# Mutating a minibinder against a Cobetia PfkB family carbohydrate kinase

The surface this binder covered on its target, a PfkB family carbohydrate kinase from Cobetia, consisted of an exposed strand edge, a largely hydrophobic helix and a proline-containing loop. The 75-residue minibinder met it with two helices and two strands.

Target sequence, possibly one domain of the enzyme: GVLWASPGAAMLRARPPRMQVVSTVCAGDTLLAAMLHGVLCQPDASPEDRKRILRHATALSAEAVTHPGPGNPLATTLKTLQQHTSIETLASADVETAGEPRQ

Starting binder: HHRSRRARFLMRFLKEAIEELKKNGSKPIPITIIVEFESDDGRRYRREFEIDLKRDKDKILRFLARLLAQLAKNQ

This is the structural model for those sequences.
């Protein structure tokens, strides 16, 4: 899954459906680009907007592992992946606040 | 036969992000993302991104431009 932590906001976890993995090369880059797009285009995102941003980015990344290079998903495939991606708001007790990465 | 339609969504997506960063990238906006992928063969991948839109503006622009160029090359 994907964890998104931000100062002053609840931690979110997205879990995409299981995919047939062809290549993981582009998945991280695709996820990061989609998250940057969402944050840049919606700087005042509500909690529901943040869930939508994360769901969309996670679905794009999950689709990206099914092919060897960068590419566009079909719109229907992306919609289906978003529908099957679960979003969970995490309490701090289940996961240490991961906002303590070593820099 | 060409499949150029497949690249257009991501290219537009990246161009929009680049434009927004140029307009608004002077604000410090911290973002921390932890990615854990689990493939169907049981392998786990963990990546951690700690970025700030003001601090890392040039790095983000280079990243987005590189990915955009990769998509354009694959057309």
């Amino acid at each position: 899954g994907v964890l998104w932590a931000s100062p002053g906001a609840a931690m979110l976890r997205a879990r995409p459906p299981r995919m047939q993995v062809v290549s993981t090369v582009c998945a991280g880059d695709t996820l990061l680009a989609a998250m940057l797009h969402g944050v840049l285009c919606q700087p005042d995102a509500s909690p529901e907007d943040r869930k939508r941003i994360l769901r969309h980015a996670t679905a794009l990344s999950a689709e990206a592992v099914t092919h060897p290079g960068p590419g566009n998903p079909l719109a229907t495939t992306l919609k289906t992946l978003q529908q099957h991606t679960s979003i969970e708001t995490l309490a701090s007790a289940d996961v240490e606040t991961a906002g303590e990465p070593r820099q | 036969h060409h499949r150029s339609r497949r690249a257009r969504f991501l290219m537009r997506f990246l161009k929009e992000a680049i434009e927004e960063l140029k307009k608004n990238g002077s604000k410090p906006i911290p973002i921390t993302i932890i990615v854990e992928f689990e493939s169907d063969d049981g392998r786990r991948y963990r990546r951690e991104f700690e970025i700030d839109l003001k601090r890392d503006k040039d790095k983000i622009l280079r990243f987005l431009a590189r990915l955009l160029a990769q998509l354009a090359k694959n057309q």

All structures and effects on binding here were computed predictions, not measurements. Each design was made from the best one so far, called the parent. Numbered residues belong to the binder unless marked as the target's.

## Design 1: position 9

With threonine in place of Phe9, predicted binding stayed about where it was. In the first helix, phenylalanine had rested on target Asn72, whereas threonine hydrogen-bonded to the backbone of target Pro73 and touched target Ala75 and Leu78. Arg6 lost its bond to target Asn72, suggesting an even trade of contacts. The parent was kept.

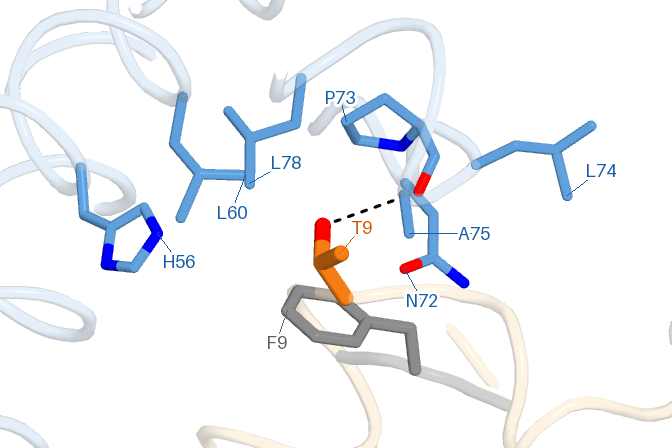
Threonine in place of Phe9, with the old side chain gray, the new one orange and target residues, including Asn72, Pro73 and Ala75, blue. Only one of the repeated predictions is pictured each time, with dashes for its possible hydrogen bonds; only those that persist from model to model count as bonds in the text.

## Design 2: positions 5, 7 and 74

My reading of the prediction is that leucine in place of Arg5, arginine in place of Ala7 and leucine in place of Asn74 left binding about unchanged. None of the new residues held a steady contact, and backbone bonds to target Asn72 disappeared, so those bonds probably contributed little. The mutations were not retained.

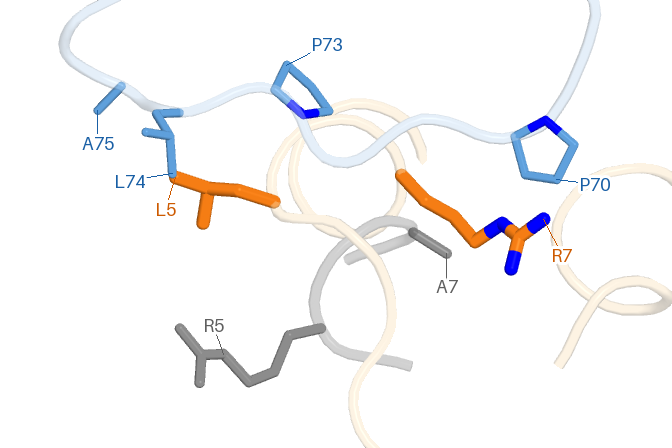
Leucine in place of Arg5 and arginine in place of Ala7 near target Pro73 and Leu74, with the old binder laid onto the new pose.

## Design 3: position 17

With leucine in place of Ala17, the binder was predicted to bind worse. Alanine had sat against target His37, and leucine also reached target Ala33, Leu36 and Leu40. However, Phe63 in the second helix lost target Ala33 and Leu36. The larger side chain may have crowded out a useful neighbour, and alanine stayed.

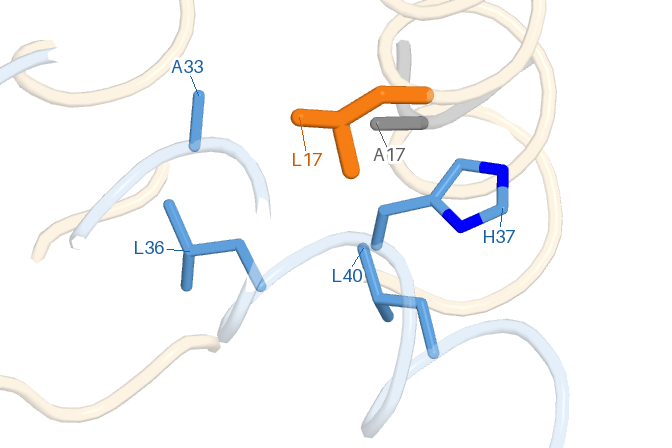
Leucine in place of Ala17, with target Ala33, Leu36, His37 and Leu40.

## Design 4: positions 6, 20, 34 and 36

Predicted affinity with histidine in place of Arg6, glutamine in place of both Glu20 and Glu36, and valine in place of Ile34 was about the same, so the parent stood. Positions 34 and 36 still paired with target Leu3 and Gly1 through backbone atoms, which many side chains allow. His6 swapped a hydrogen bond for packing along the target loop, while Gln20 kept target Leu40 but lost target Cys41.

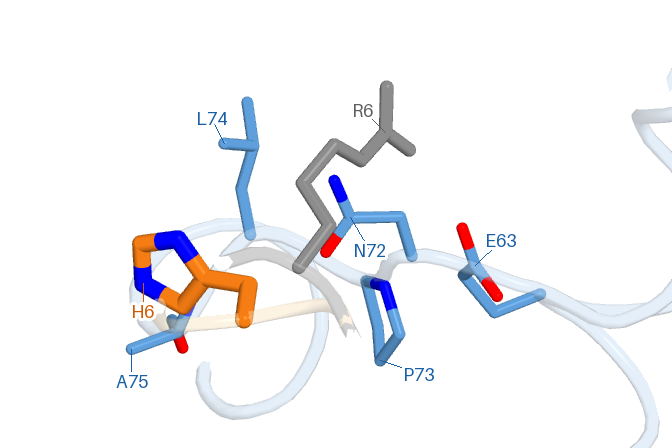
Histidine in place of Arg6, beside target Asn72, Pro73 and Leu74.

## Design 5: position 31

Methionine in place of Ile31 was a predicted improvement on the parent. Both residues lay against target Val39 from the first strand, but new contacts appeared elsewhere: Ile29 with target Val39, Phe37 with target Val65, and a backbone hydrogen bond from Pro30 to target Ser6. Flexible, unbranched methionine perhaps let the strand settle more closely. This became the parent.

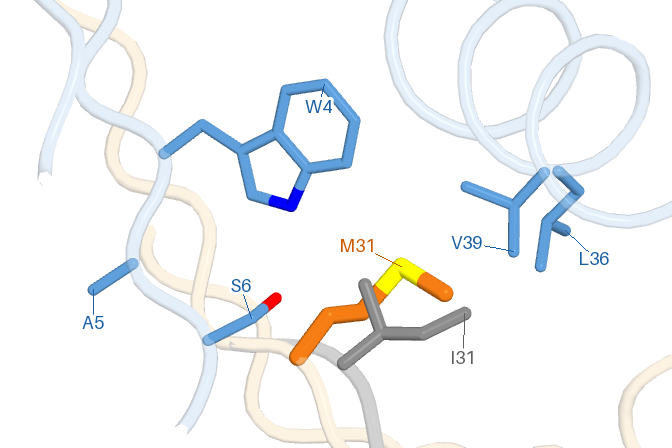
Methionine in place of Ile31, with target Ser6, Leu36 and Val39.

## Design 6: positions 31, 34 and 51

Between the parent and a variant with isoleucine in place of Met31, valine in place of Ile34 and glutamate in place of Ile51, the better predicted binder was by far the parent. The variant could not be placed reliably on the target. Ile31 and Val34 had both been tolerated earlier, so I suspect Glu51, which put a charge where the second strand had covered hydrophobic target Leu36.

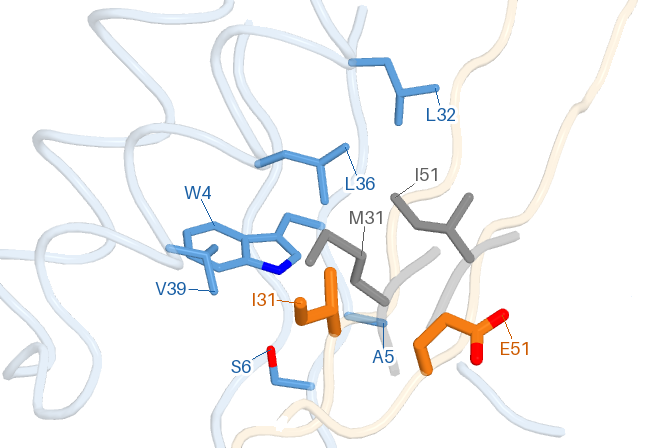
Isoleucine in place of Met31 and glutamate in place of Ile51, with target Leu32, Leu36 and Val39.

## Design 7: position 21

When it came to valine in place of Leu21, predicted binding got worse. Leucine had reached from the first helix onto target Leu40, which valine, one carbon smaller, only grazed. Hydrophobic reach seemed to matter here, and leucine was retained.

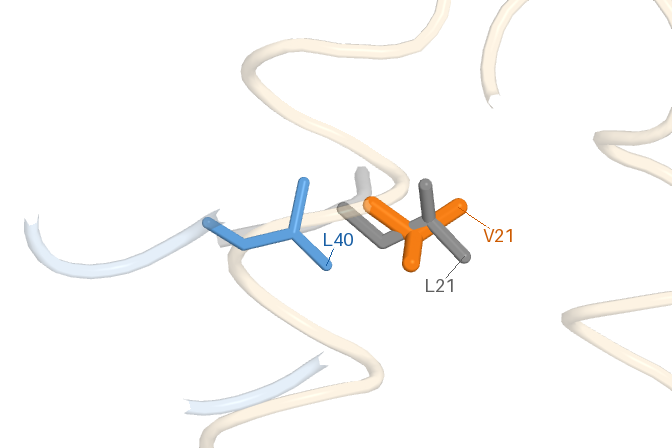
Valine in place of Leu21, beside target Leu40.

## Design 8: position 7

Going by the model, phenylalanine in place of Ala7 left binding essentially unchanged. Alanine had no stable contact in this parent, and the ring merely brushed target Gly71 and Asn72, probably burying too little surface to help. Tyr45 gained target Ala27, but the parent stayed.

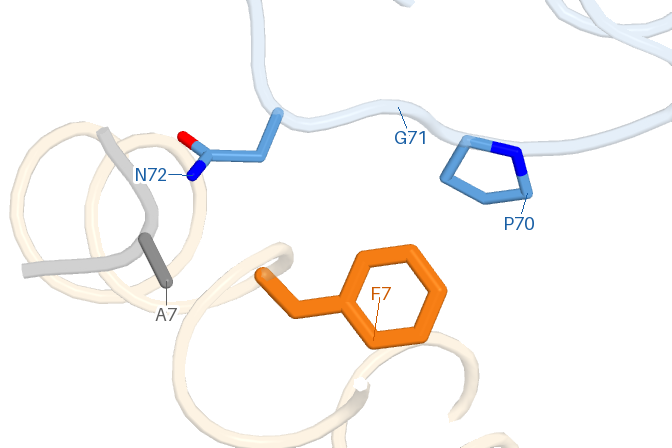
Phenylalanine in place of Ala7, near target Pro70, Gly71 and Asn72.

## Design 9: positions 7, 9, 21 and 60

With serine in place of Ala7, leucine in place of both Phe9 and Ile60, and glutamine in place of Leu21, the binder was expected to bind far worse and was dropped. No trustworthy pose emerged to explain why. In the parent, only Leu21 and Ile60 of these four had steady contacts, with target Leu40 and Leu36 respectively. Polar glutamine facing a leucine is a plausible cause, though it was not isolated.

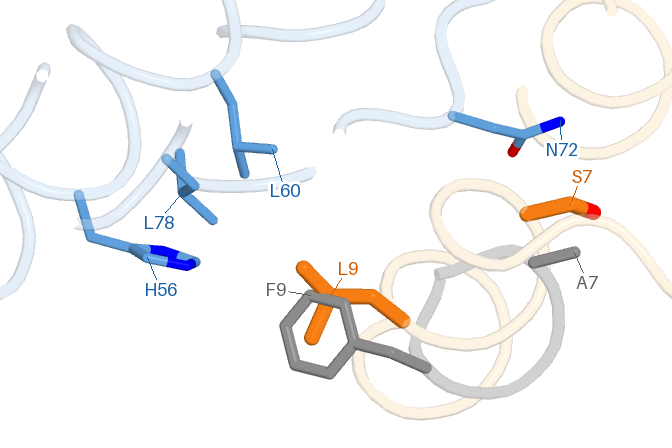
Leucine in place of Phe9 and serine in place of Ala7 near target Leu60 and Asn72, with the variant laid onto the earlier design's pose.

## Design 10: positions 16, 17 and 53

Computed affinity with threonine in place of Glu16, histidine in place of Ala17 and valine in place of Leu53 fell sharply. Thr16 lost the hydrogen bond to target His37, and His17 put more bulk against that same residue. In a binder loop, Val53 only skimmed target Leu40, where leucine had packed. Any of these could have contributed, and none was kept.

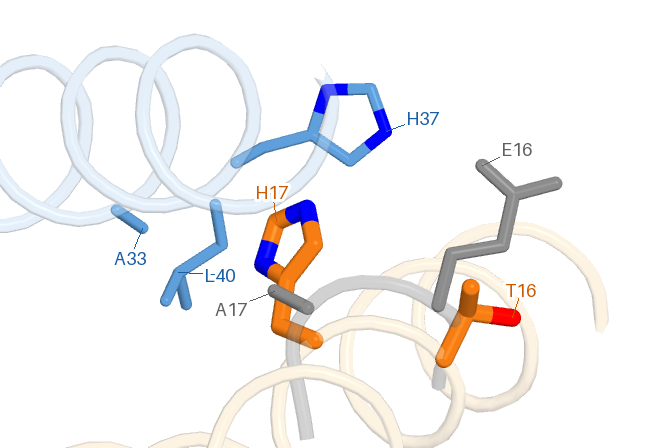
Histidine in place of Ala17 and threonine in place of Glu16, with target Ala33, His37 and Leu40.

## Design 11: positions 6, 34, 45 and 49

Leucine in place of each of Arg6, Tyr45 and Phe49, with tyrosine in place of Ile34, was a large predicted step back. On the second strand, Leu45 lost tyrosine's contact with target Thr24 and its hydrogen bond to the backbone of target Gly28, while Leu49 kept only target Leu32. Leu6 lost target Asn72, and Phe37 lost target Ala27 and Val65. Strand pairing at 34 survived, so the missing aromatic rings seem likelier causes. The parent remained.

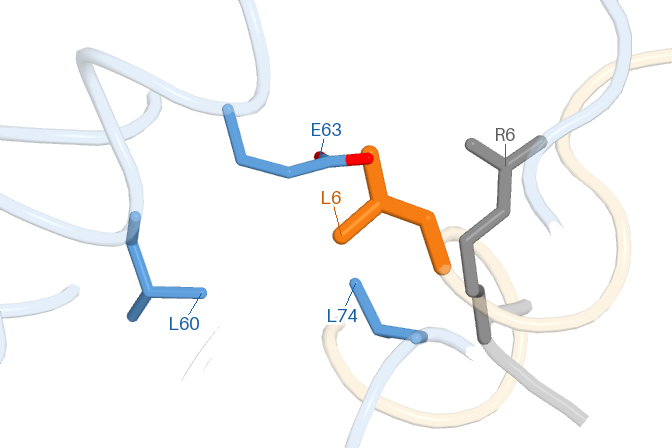
Leucine in place of Arg6 near target Leu60, Glu63 and Leu74, with the old binder laid onto the new pose.

## Design 12: positions 9, 20, 49 and 63

Against a variant with alanine in place of both Phe9 and Phe49, valine in place of Glu20 and tyrosine in place of Phe63, the parent was predicted to bind far better and was kept. Ala49 no longer reached target Gly28 or Leu32, and Val20 lost target Cys41. Tyr63 hydrogen-bonded to target Asp29 but gave up target Ala33 and Leu36, and the salt bridge from Asp40 to target Arg18 vanished. The new polar bonds apparently could not offset these losses.

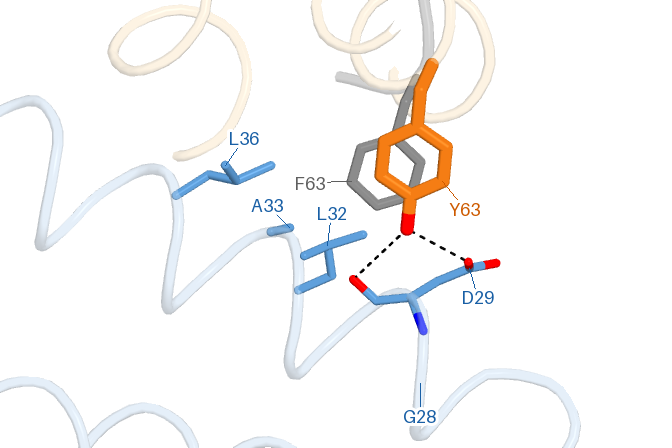
Tyrosine in place of Phe63, with target Asp29, Leu32, Ala33 and Leu36.

## Design 13: position 24

As for arginine in place of Asn24, modelled binding hardly moved, and the parent stood. Unlike asparagine, arginine reached target Leu40 and hydrogen-bonded to the backbone of target Val39. Arg47 also gained a salt bridge to target Asp29, while Ile29 lost target Val39. The contacts alone do not explain the lack of benefit.

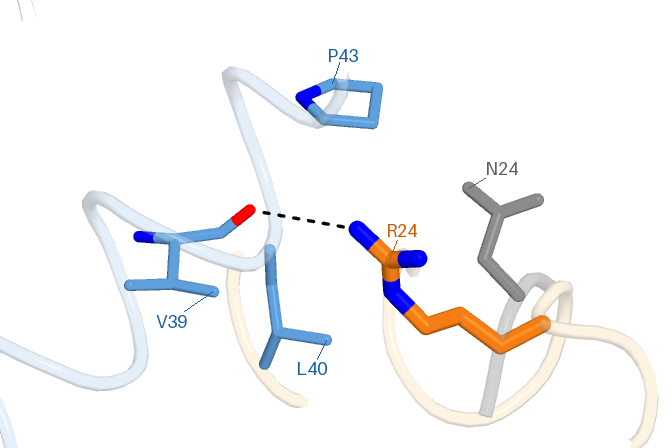
Arginine in place of Asn24, with target Val39, Leu40 and Pro43.

## Design 14: positions 13, 20, 37 and 67

The prediction was that aspartate in place of Phe13, leucine in place of Glu20, tryptophan in place of Phe37 and tyrosine in place of Leu67 strengthened binding. In the second helix, Tyr67 kept target Asp29 and added target Ala33 and a hydrogen bond to target Thr30. Leu20 offered target Leu40 and Cys41 a nonpolar partner, and Trp37 set a larger ring against the same patch around target Ala27 and Val65. Asp13 kept only target His37. No single mutation can be credited, and all four went forward.

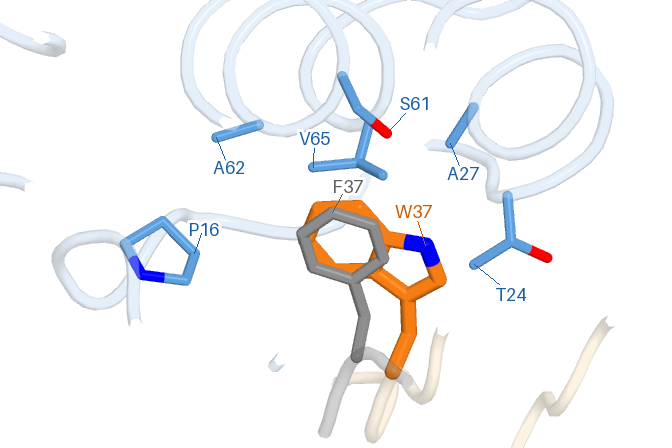
Tryptophan in place of Phe37, with target Ala27, Ser61, Ala62 and Val65.

## Design 15: positions 33, 60 and 67

With alanine in place of Ile33, valine in place of Ile60 and lysine in place of Tyr67, the binder was modelled as binding worse. Ala33 and Val60 still met target Met35 and Leu36 respectively, but with smaller side chains. Lys67 lost the bond to target Thr30 and formed no salt bridge with nearby target Asp29. Thinner packing was a likely cost, and the parent stayed.

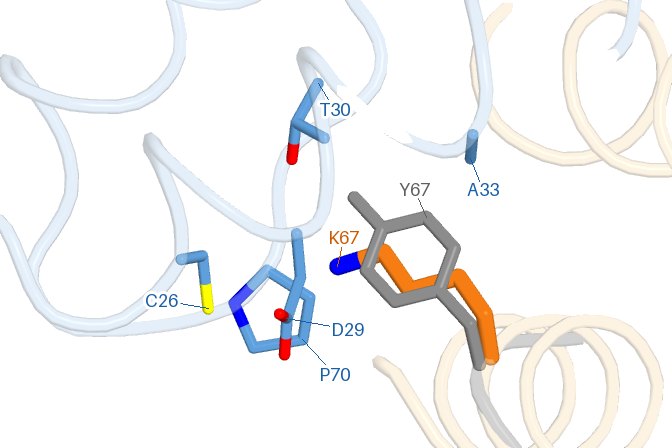
Lysine in place of Tyr67, with target Asp29, Thr30 and Ala33.

## Design 16: positions 6, 14 and 33

Expected affinity with glycine in place of Arg6, isoleucine in place of Leu14 and leucine in place of Ile33 improved, and all three were kept. Ile14 settled onto target Ala33, which leucine had scarcely reached, and Leu33 contacted target Trp4 as well as target Met35. Gly6 traded arginine's contacts with target Asn72 for a backbone bond to target Pro73. Leucine and isoleucine are isomers, so better shape matching may have helped, though glycine's flexibility could have too.

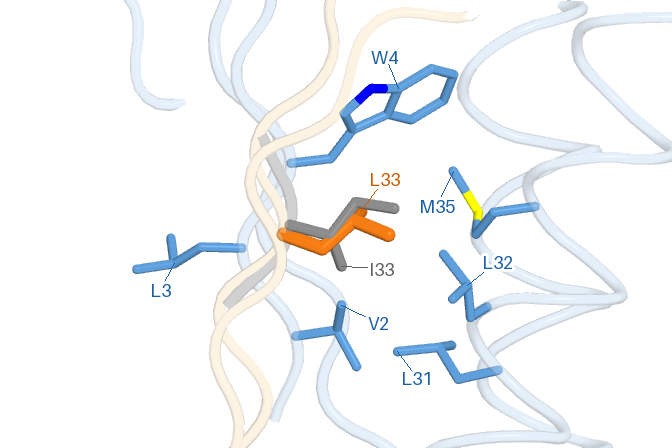
Leucine in place of Ile33, with target Trp4, Leu32 and Met35.

## What the predictions favor

The best binder overall was design 16, which also carried the mutations of designs 5 and 14 and was predicted to bind far better than the start.

Final binder: HHRSRGARFLMRDIKEAIELLKKNGSKPIPMTLIVEWESDDGRRYRREFEIDLKRDKDKILRFLARYLAQLAKNQ

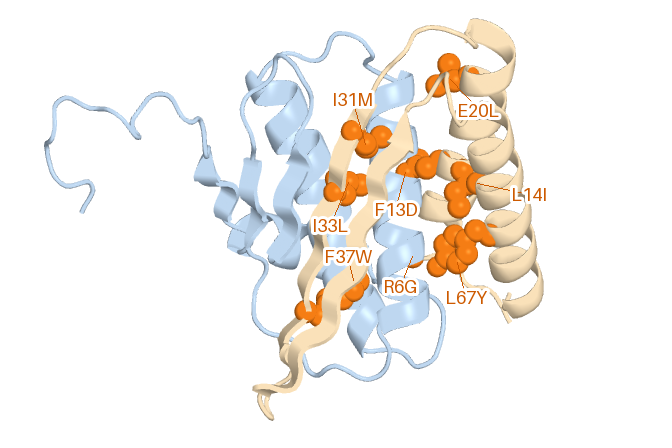
The whole final complex, with the target pale blue, the binder pale orange and side chains that differ from the start as orange spheres.

The predictions favor a strand that pairs with the target's edge through the backbones of positions 32, 34 and 36, with hydrophobic Met31, Leu33, Val35 and Trp37 alternating between and around them. Along the target helix, they favor nonpolar cover: Phe49 and Phe63 on target Leu32, Ile51 and Ile60 on target Leu36, and leucines at 20, 21 and 53 on target Leu40. Tyr45 packed near target Thr24, while Glu16 and Tyr67 supplied hydrogen bonds to target His37 and Thr30.

Single mutations support methionine at 31, a small residue at 17 and leucine's reach at 21, and the other preferences are inferred from contacts and combined changes. The predictions argue against putting charged or polar residues at 21 or 51, or shrinking the aromatics at 45 and 49. Changes confined to the binder's ends, near the target loop, made little predicted difference.